# An antibody interface with a DUF1127 protein

## The starting complex

The starting design is an antibody Fv that sits against the helices and an adjoining loop of a DUF1127 domain-containing protein from Mesorhizobium sp. Every structure and every effect on binding described here comes from computation rather than experiment.

Target: MSAAQRAKHLDERGLRLAISVIELWISISASRLGYWRDLGMSDEKIRIRLGLLHTDHHTMVDTYERRFGELPRRPLGSVVTSGAF

Starting design: VH: DVQLQESGPSLVKPSQTLSLTCSVTGDSSTSNQWSWIRKFPGNRLEYMGYVLNPWFTYYNPSLKSRISITRDTSKNQYYLDLNSVTTEDTATYYCANRSGEYWGQGTLVTVSA VL: DIVLTQSPATLSVTPGNSVSLSCRASQSVGDSLHWYQQKSHESPRLLIKYASQSLSGIPSRFSGSGSGTDFTLSINSVETEDFGMYFCQQRKRQLRTFGGGTKLEIK

Co-folded model of the target and the binder:
């Protein structure tokens, strides 16, 4: 199921949380790039994973905008740190 | 209504860092993504990148090694830093919200020795 | 990158006549194509979003059509205030790109 198809089935809060989860995974993956290389992960695999996360993020934010309007400012720390669920 | 205003130097020397501020006033609670766009002489527009609150940034790959977009949420300000500028970076710089409904007035930055 | 090609580069029109401006994308952008107007010494002004969706405060003489790769901005009965530059923008990809613009000028 594509990111766009998944996004259509989420309500506003669900989609907002999904976007925050993707942002968290991108941050975690980017901050550990050297770690994955040291463990022998190919640069191509790492690049593909990050590219897929970025594509999904863009799709989810675009879908949010189409359905609900511009994504509002989210409170720092409350949604992202607690909403990875 | 949201108002955006760019500020910073109008003249920067080659090899220096171009630093601009976007100040956002009015009801900014509905906007979560702030972008920098520049217009070169000859009417070519280039999307430079954005910050999406709280932590996400995206940069145009052509600028990735030189660009940084940051924010100070308490001041409702967003910053553009472009390193190692050349005369080819001479342009009018705008900040805008995600939808493109709100733009600053633009600020011309000339890069010249 | 998705390249947007606008034509014509310059369009001369007598006020009161209608015109169409073209934007062609190098690959499909679905309906994620938006139109801006920029007059001299002004910031860009969003006219049309998502190929054909109108915005509050934009005169109804502006309309958009198309999907995929071929898009049109139509201005019905051009007014003197409409002269200036027109740009299309795609938002299908994370890197938003603009067309080279069409200058609308008085004939």
């Amino acid at each position: 199921m594509s990111a766009a198809q998944r996004a259509k089935h989420l309500d506003e809060r669900g989609l907002r949380l999904a976007i925050s989860v993707i942002e968290l995974w991108i941050s975690i993956s980017a901050s550990r790039l050297g770690y994955w290389r040291d463990l022998g992960m190919s640069d191509e695999k790492i690049r593909i994973r990050l590219g897929l996360l970025h594509t999904d993020h863009h799709t989810m934010v675009d879908t949010y905008e189409r359905r609900f309007g511009e994504l509002p400012r989210r409170p720092l720390g409350s949604v992202v740190t607690s909403g990875a669920f | 209504d949201v108002q955006l205003q760019e500020s910073g130097p109008s003249l920067v020397k080659p090899s220096q860092t171009l630093s601009l501020t976007c100040s956002v006033t009015g009801d900014s609670s509905t906007s979560n993504q702030w972008s920098w766009i520049r217009k070169f002489p000859g009417n070519r527009l280039e999307y430079m990148g954005y910050v999406l609150n709280p932590w996400f940034t995206y940069y145009n790959p052509s600028l990735k090694s030189r660009i940084s977009i940051t924010r100070d949420t308490s001041k409702n300000q967003y910053y553009l830093d472009l390193n190692s500028v050349t005369t080819e970076d001479t342009a009018t710089y705008y900040c805008a919200n995600r939808s493109g409904e709100y733009w600053g007035q633009g600020t011309l930055v000339t890069v010249s020795a | 990158d998705i390249v947007l090609t606008q034509s014509p580069a310059t369009l001369s029109v007598t006020p009161g006549n209608s015109v169409s401006l073209s934007c062609r994308a190098s690959q499909s952008v679905g309906d994620s194509l938006h139109w801006y107007q920029q007059k001299s010494h002004e910031s860009p002004r969003l006219l049309i979003k998502y190929a054909s969706q109108s915005l509050s405060g934009i005169p109804s003489r502006f309309s958009g059509s198309g999907s995929g790769t071929d898009f049109t901005l139509s201005i019905n009965s051009v007014e003197t205030e409409d002269f200036g530059m027109y740009f299309c923008q795609q938002r299908k990809r994370q890197l938003r790109t603009f067309g080279g613009g069409t200058k609308l000028e008085i004939k």

Numbering runs sequentially along each chain, and antibody residues are labelled heavy or light. Heavy Phe56 rests against target Glu23, Ile26, His54 and His57. Heavy Arg98 pairs with target Glu65, and light Asp31 with target Arg66. Light Tyr50 hydrogen-bonds to target Asp62 and Glu65, while the CDR-L3 backbone engages target His58. Each step applies one or more swaps to the best design so far.

## Around target Glu65, Arg66 and the adjoining loop

The first step puts lysine in place of heavy Leu52, valine in place of heavy Ser99 and arginine in place of light Ser32. Predicted affinity falls sharply. The leucine lies against target Leu71, and both serines sit just within reach of the target. Added charge and bulk may be hard to accommodate, but the variant cannot be placed reliably, so the cause is unresolved.

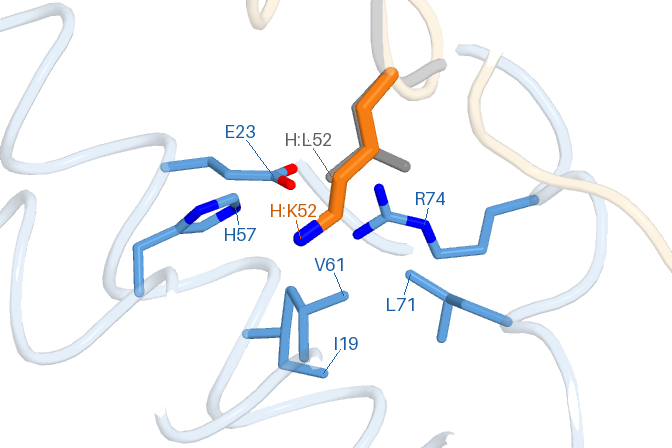
Lysine (orange) in place of heavy Leu52 (gray), overlaid on the earlier pose, with target residues including Glu23, Val61 and Leu71 in blue. The close-ups each come from a single predicted structure, whose polar contacts are dashed; a bond that most other predictions lack is treated as absent in the text.

Asparagine in place of light Asp31 leaves predicted affinity about level. The salt bridge to target Arg66 disappears, but the pose shifts and hydrogen bonds form from heavy Asn32 to target Glu23 and from light Ser32 to target Asp62, perhaps in compensation.

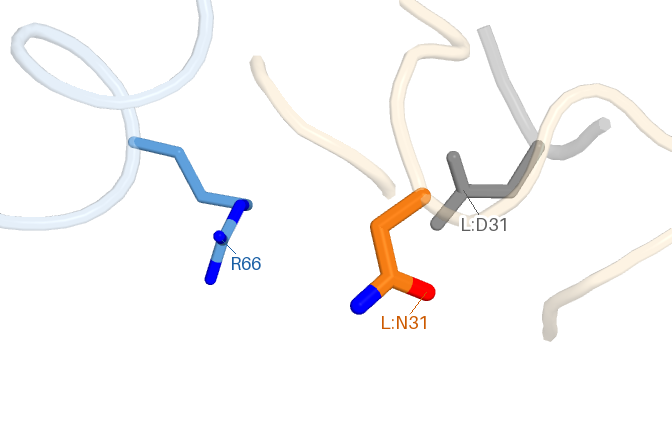
Asparagine in place of light Asp31, beside target Arg66.

Tyrosine in place of heavy Asn97 is predicted to destabilize the complex. The asparagine only grazes target Glu70, and the tyrosine finds no lasting partner. Since the pose moves, the larger ring may disturb the seating of CDR-H3.

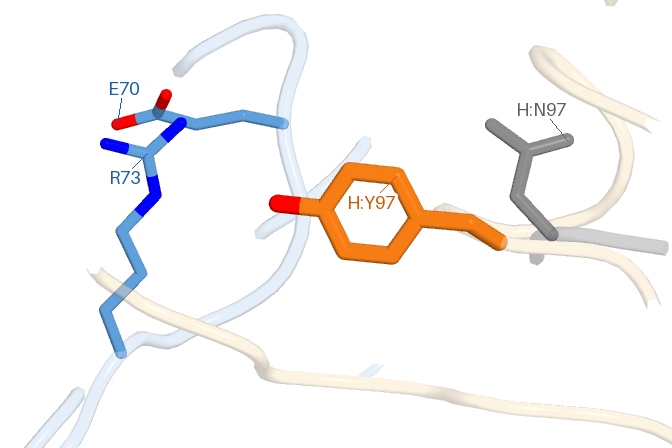
Tyrosine in place of heavy Asn97, with target Glu70 and Arg73.

With isoleucine in place of light Tyr50 and proline in place of light Arg93, the design scores far below the start. No dependable pose emerges. Isoleucine cannot make the tyrosine's hydrogen bonds to target Asp62 and Glu65, and proline could distort the loop beside target His58; either might be responsible.

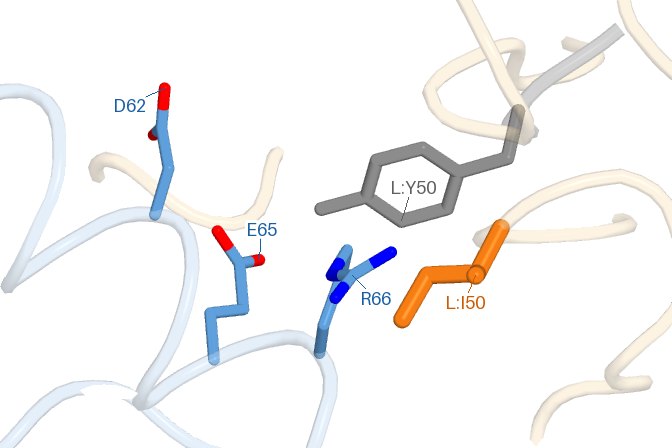
Isoleucine in place of light Tyr50, with target Asp62, Glu65 and Arg66.

Arginine in place of heavy Ser99 makes little difference in silico. Where serine skims target Glu65 and Glu70, arginine lies against Glu70 without forming a salt bridge, which may be why its charge adds little. The starting design remains the best design so far.

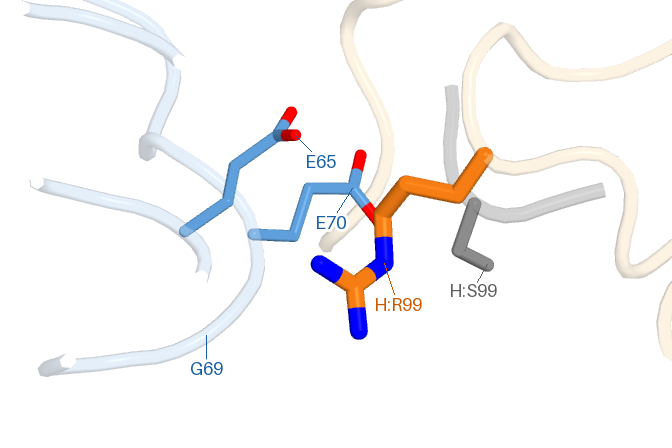
Arginine in place of heavy Ser99, near target Glu65, Gly69 and Glu70.

## The CDR-H1 and CDR-H2 flank

Valine in place of heavy Ser29 is predicted to stabilize the complex and is carried forward. Serine brushes target Pro72 and Arg73, whereas valine has no persistent target contact. The benefit therefore seems indirect: the pose shifts, bringing heavy Trp55 onto target Ala30 and Ser31, and heavy Arg98 onto target Leu71.

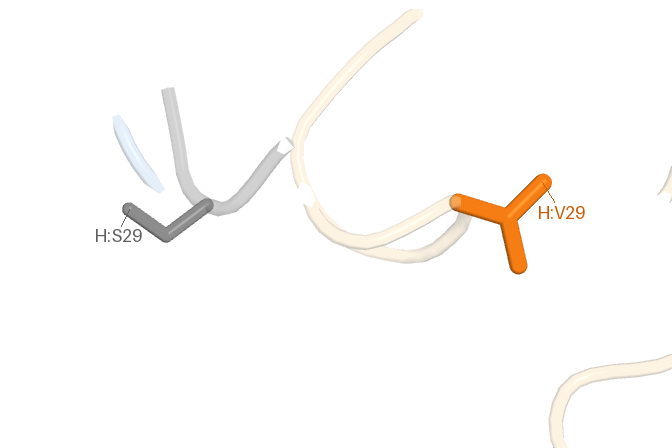
Valine in place of heavy Ser29, with the previous binder overlaid on the new pose.

The next step combines asparagine in place of heavy Ser31, tyrosine in place of heavy Trp55 and glutamate in place of light Arg93. Predicted affinity rises, and all three are kept. Heavy position 31 stays marginal to target Arg73 and Arg74, and tyrosine covers target Ala30 and Ser31 as tryptophan does. Light Glu93 gains a backbone hydrogen bond to target His58, and light Ser32 bonds to target Arg66. These additions may help, although no swap is tested alone.

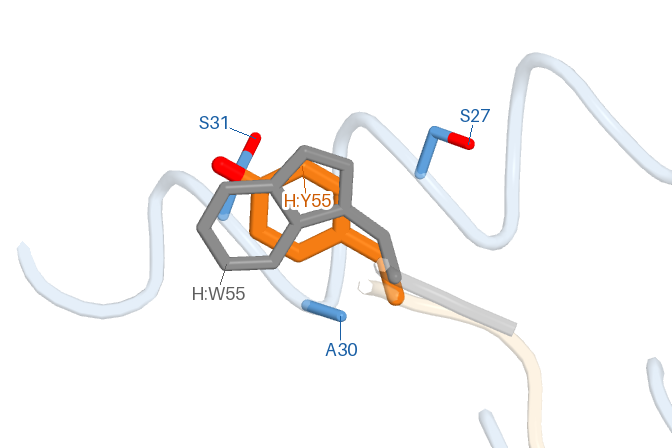
Tyrosine in place of heavy Trp55, with target Ser27, Ala30 and Ser31.

The modelled interface deteriorates with serine in place of heavy Val29 and glycine in place of heavy Phe56. Glycine gives up most of the ring's packing against target Ile26, His54 and His57. The pose shifts, and heavy Arg98 loses its salt bridge to target Glu65. Lost packing is a plausible cause, but the step also undoes the favorable valine swap.

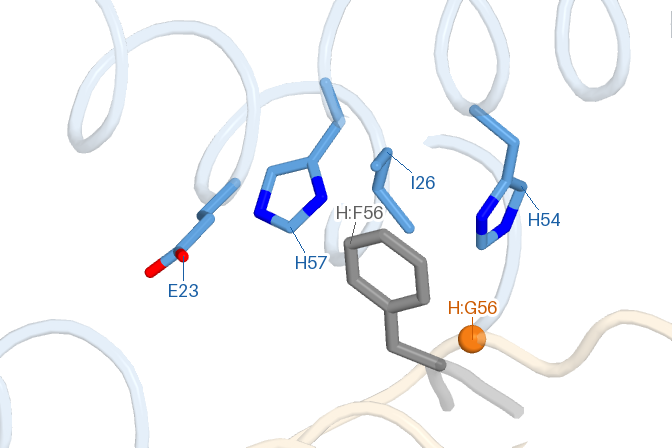
Glycine in place of heavy Phe56, facing target Glu23, Ile26, His54 and His57.

## The helix face from target His58 to Arg66

Phenylalanine in place of light Tyr50 scores on a par with the best design so far, which keeps its tyrosine. The hydrogen bonds to target Asp62 vanish, yet the ring still lies across target Asp62, Glu65 and Arg66. Aromatic packing appears to matter more here than the hydroxyl.

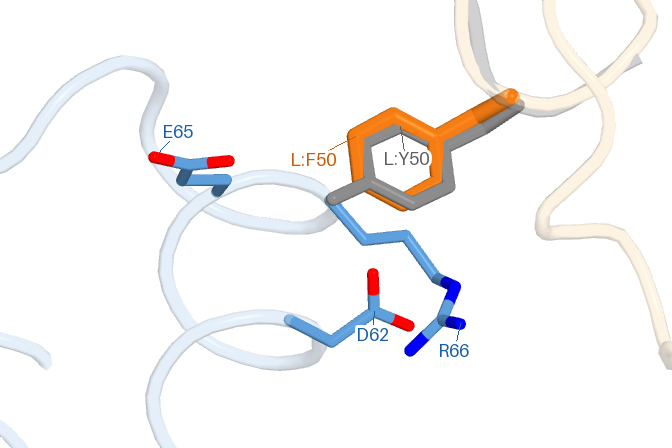
Phenylalanine in place of light Tyr50, against target Asp62, Glu65 and Arg66.

A variant with phenylalanine in place of heavy Leu52, glutamate in place of heavy Asn97 and asparagine in place of heavy Arg98 underperforms severely in silico. Its pose is too uncertain to interpret. Beforehand, the leucine contacts target Glu23, while the arginine rests on target Val61 and pairs with target Glu65. Removing a positive charge and adding a negative one near target Glu65 and Glu70 is probably unfavorable, though the new ring could also crowd the interface.

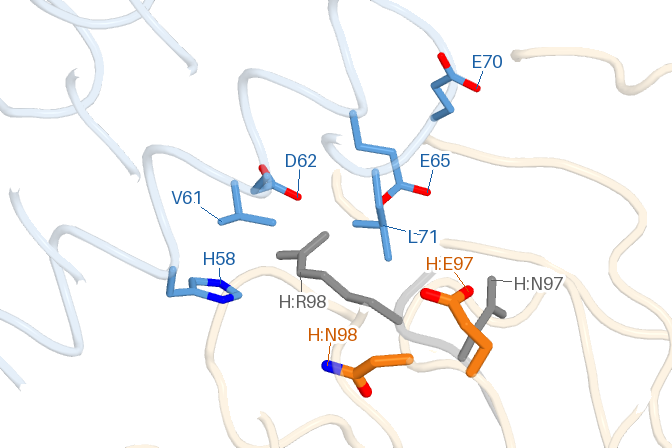
Asparagine in place of heavy Arg98 and glutamate in place of heavy Asn97, with target residues including Val61, Glu65 and Glu70.

Predicted affinity holds steady with arginine in place of light Lys92, and the swap is not adopted. The backbone hydrogen bond to target His58 fades to a glancing contact, suggesting that this particular bond is dispensable.

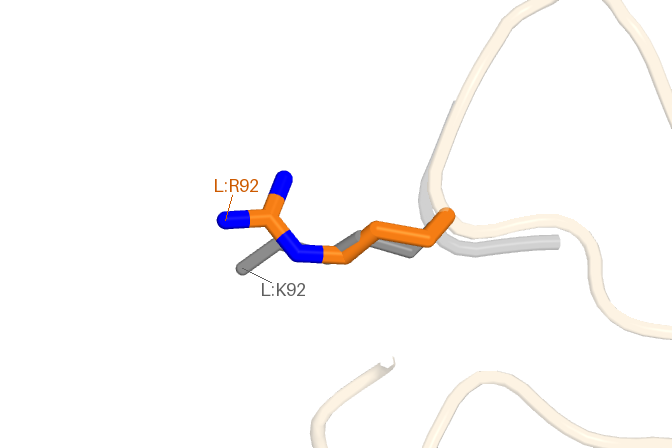
Arginine in place of light Lys92.

Together, methionine in place of heavy Asn31, lysine in place of light Gln53 and serine in place of light Lys92 are predicted to destabilize the complex. Methionine adds packing along target Arg73, Arg74 and Pro75, and lysine preserves the glutamine's bond to the backbone of target Arg66. Serine loses the backbone bond to target His58, but so does arginine without penalty, so the contacts do not explain the decline.

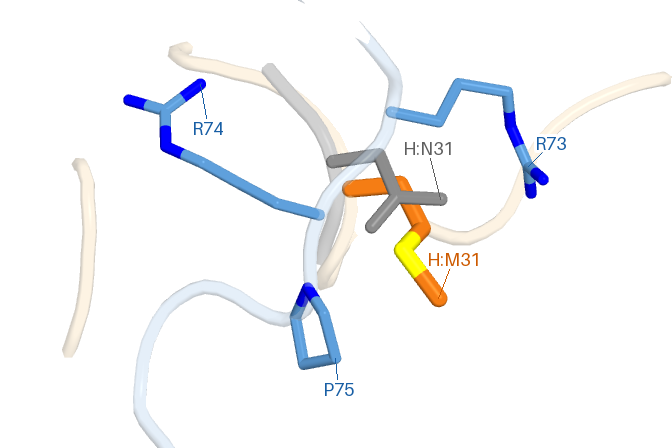
Methionine in place of heavy Asn31, alongside target Arg73, Arg74 and Pro75.

Lysine in place of light Arg91 is computed to be roughly neutral, and arginine stays. Both residues make a backbone hydrogen bond to target His58 and a salt bridge to target Glu65, so either positive side chain seems adequate.

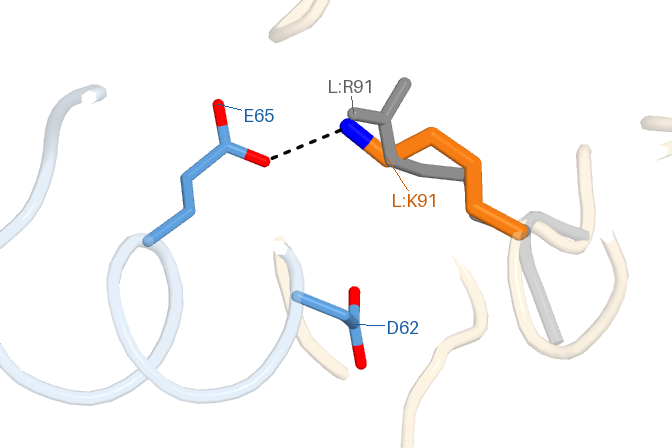
Lysine in place of light Arg91, near target Asp62 and Glu65.

## The rim and the surroundings of the target histidines

With valine in place of heavy Asp27 and leucine in place of light Lys49, predicted affinity falls. The aspartate's salt bridge to target Arg73 is lost, as is the lysine's slight contact with target Gly69, and light Arg91 no longer pairs with target Glu65. Neither hydrophobic replacement finds a steady partner, so the step appears to surrender charge complementarity for little return.

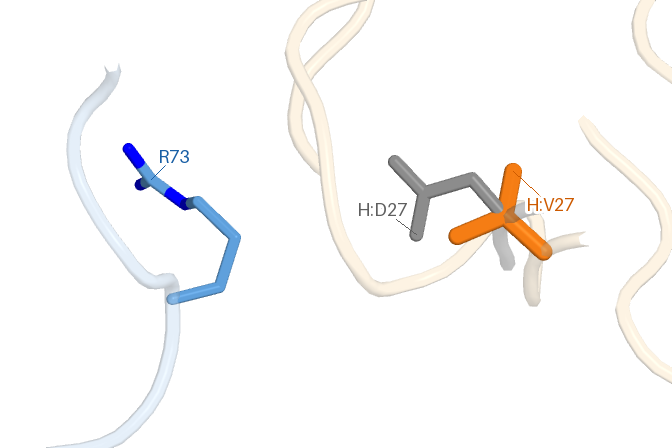
Valine in place of heavy Asp27, with target Arg73.

Threonine in place of light Arg96 scores level with the best design so far and is set aside. A faint contact with target His58 disappears. Heavy Arg98 meanwhile exchanges its salt bridge to target Glu65 for hydrogen bonds to target His58, and gains and losses apparently balance.

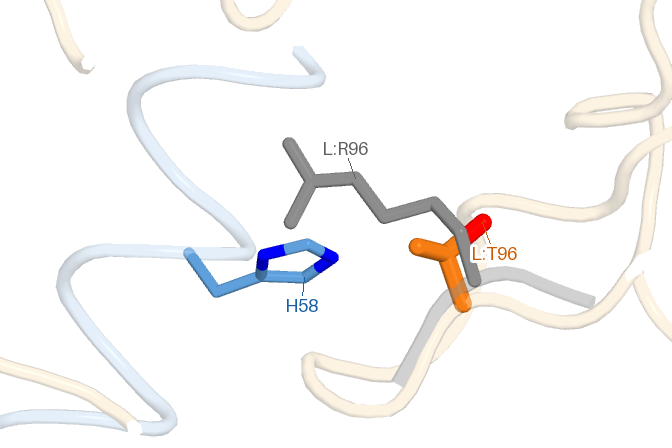
Threonine in place of light Arg96, with target His58.

Serine in place of heavy Asn31, tryptophan in place of heavy Tyr55 and leucine in place of heavy Phe56 leave predicted binding much the same, and none is retained. Serine stays peripheral, tryptophan covers target Ser27 and Ala30, and leucine maintains the packing on target Ile26, His54 and His57 while reaching Glu23. An aliphatic side chain thus seems able to serve this patch, at least in this combination.

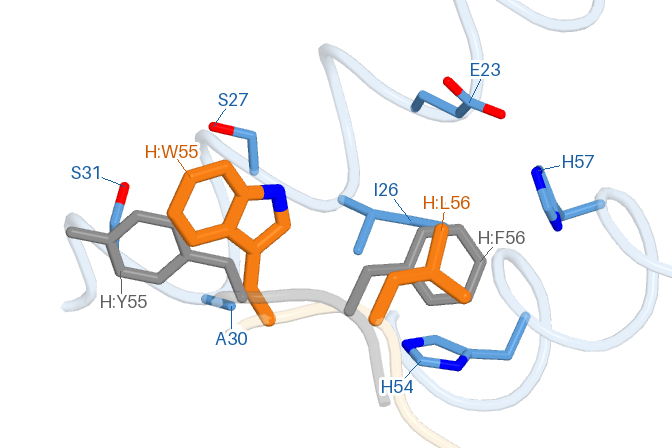
Leucine in place of heavy Phe56 and tryptophan in place of heavy Tyr55, with target residues including Ile26, Ala30, His54 and His57.

A design carrying phenylalanine in place of heavy Tyr102, leucine in place of light Lys49 and aspartate in place of light Glu93 underperforms in silico. Neither ring at heavy position 102 engages the target steadily, leucine again loses touch with target Gly69, and aspartate lacks the backbone bond to target His58. Both steps containing light Leu49 fare worse, which casts suspicion on it without isolating it.

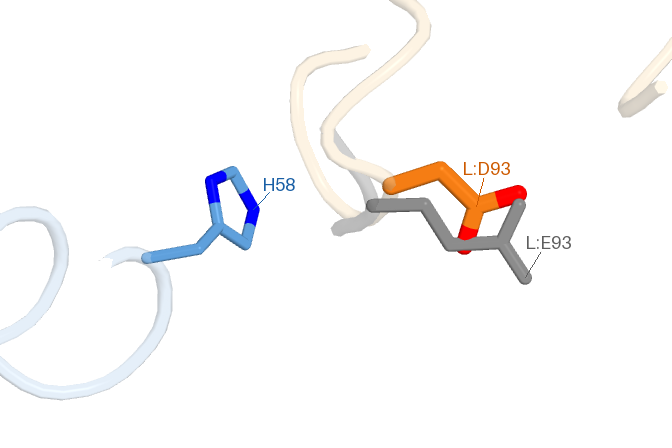
Aspartate in place of light Glu93, beside target His58.

With threonine in place of light Asp31 and methionine in place of light Arg96, the modelled interface improves, and both swaps are kept. Threonine gives up the salt bridge to target Arg66, while methionine settles against target His58, which the arginine only grazes. Heavy Arg98 turns from target Glu65 to His58, but it also does so in the neutral step with light Thr96. Packing by the flexible, uncharged methionine is therefore an attractive explanation, though light Thr31 may contribute.

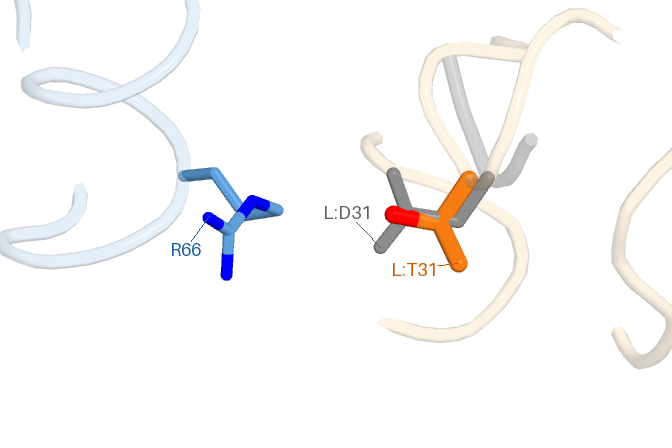
Threonine in place of light Asp31, beside target Arg66.

## The interface as a whole

This last design is the best overall, scoring far above the start with a confidently predicted interface. It carries heavy Val29, Asn31 and Tyr55, and light Thr31, Glu93 and Met96.

Final design: VH: DVQLQESGPSLVKPSQTLSLTCSVTGDSVTNNQWSWIRKFPGNRLEYMGYVLNPYFTYYNPSLKSRISITRDTSKNQYYLDLNSVTTEDTATYYCANRSGEYWGQGTLVTVSA VL: DIVLTQSPATLSVTPGNSVSLSCRASQSVGTSLHWYQQKSHESPRLLIKYASQSLSGIPSRFSGSGSGTDFTLSINSVETEDFGMYFCQQRKEQLMTFGGGTKLEIK

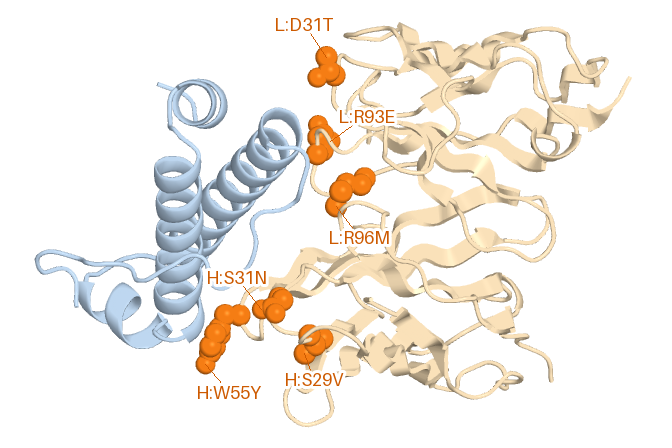
The final complex, with the target pale blue, the binder pale orange and side chains that differ from the start as orange spheres.

The predictions favor a binder that surrounds target His58, with backbone hydrogen bonds from light Arg91 and Glu93, hydrogen bonds from heavy Arg98, and uncharged packing from light Gln94 and Met96. Beside target Glu65 they favor positive charge, supplied in the final model by light Lys49 and Arg91; lysine also serves at the latter position. An aromatic ring at light position 50, with or without its hydroxyl, suits target Asp62, Glu65 and Arg66, whereas a salt bridge to Arg66 appears optional.

On the heavy side, the models favor a substantial hydrophobic residue at position 56 against target Ile26, His54 and His57, an aromatic at position 55 over target Ala30, and valine at position 29, which seems to act through the pose. Tyrosine at heavy position 97 is disfavored on its own. Other cautions come from combined swaps and are less certain: the predictions argue against glycine at heavy position 56, charge or bulk at heavy position 52, a more acidic CDR-H3, isoleucine at light position 50, proline at light position 93, and hydrophobic replacements for heavy Asp27 or light Lys49.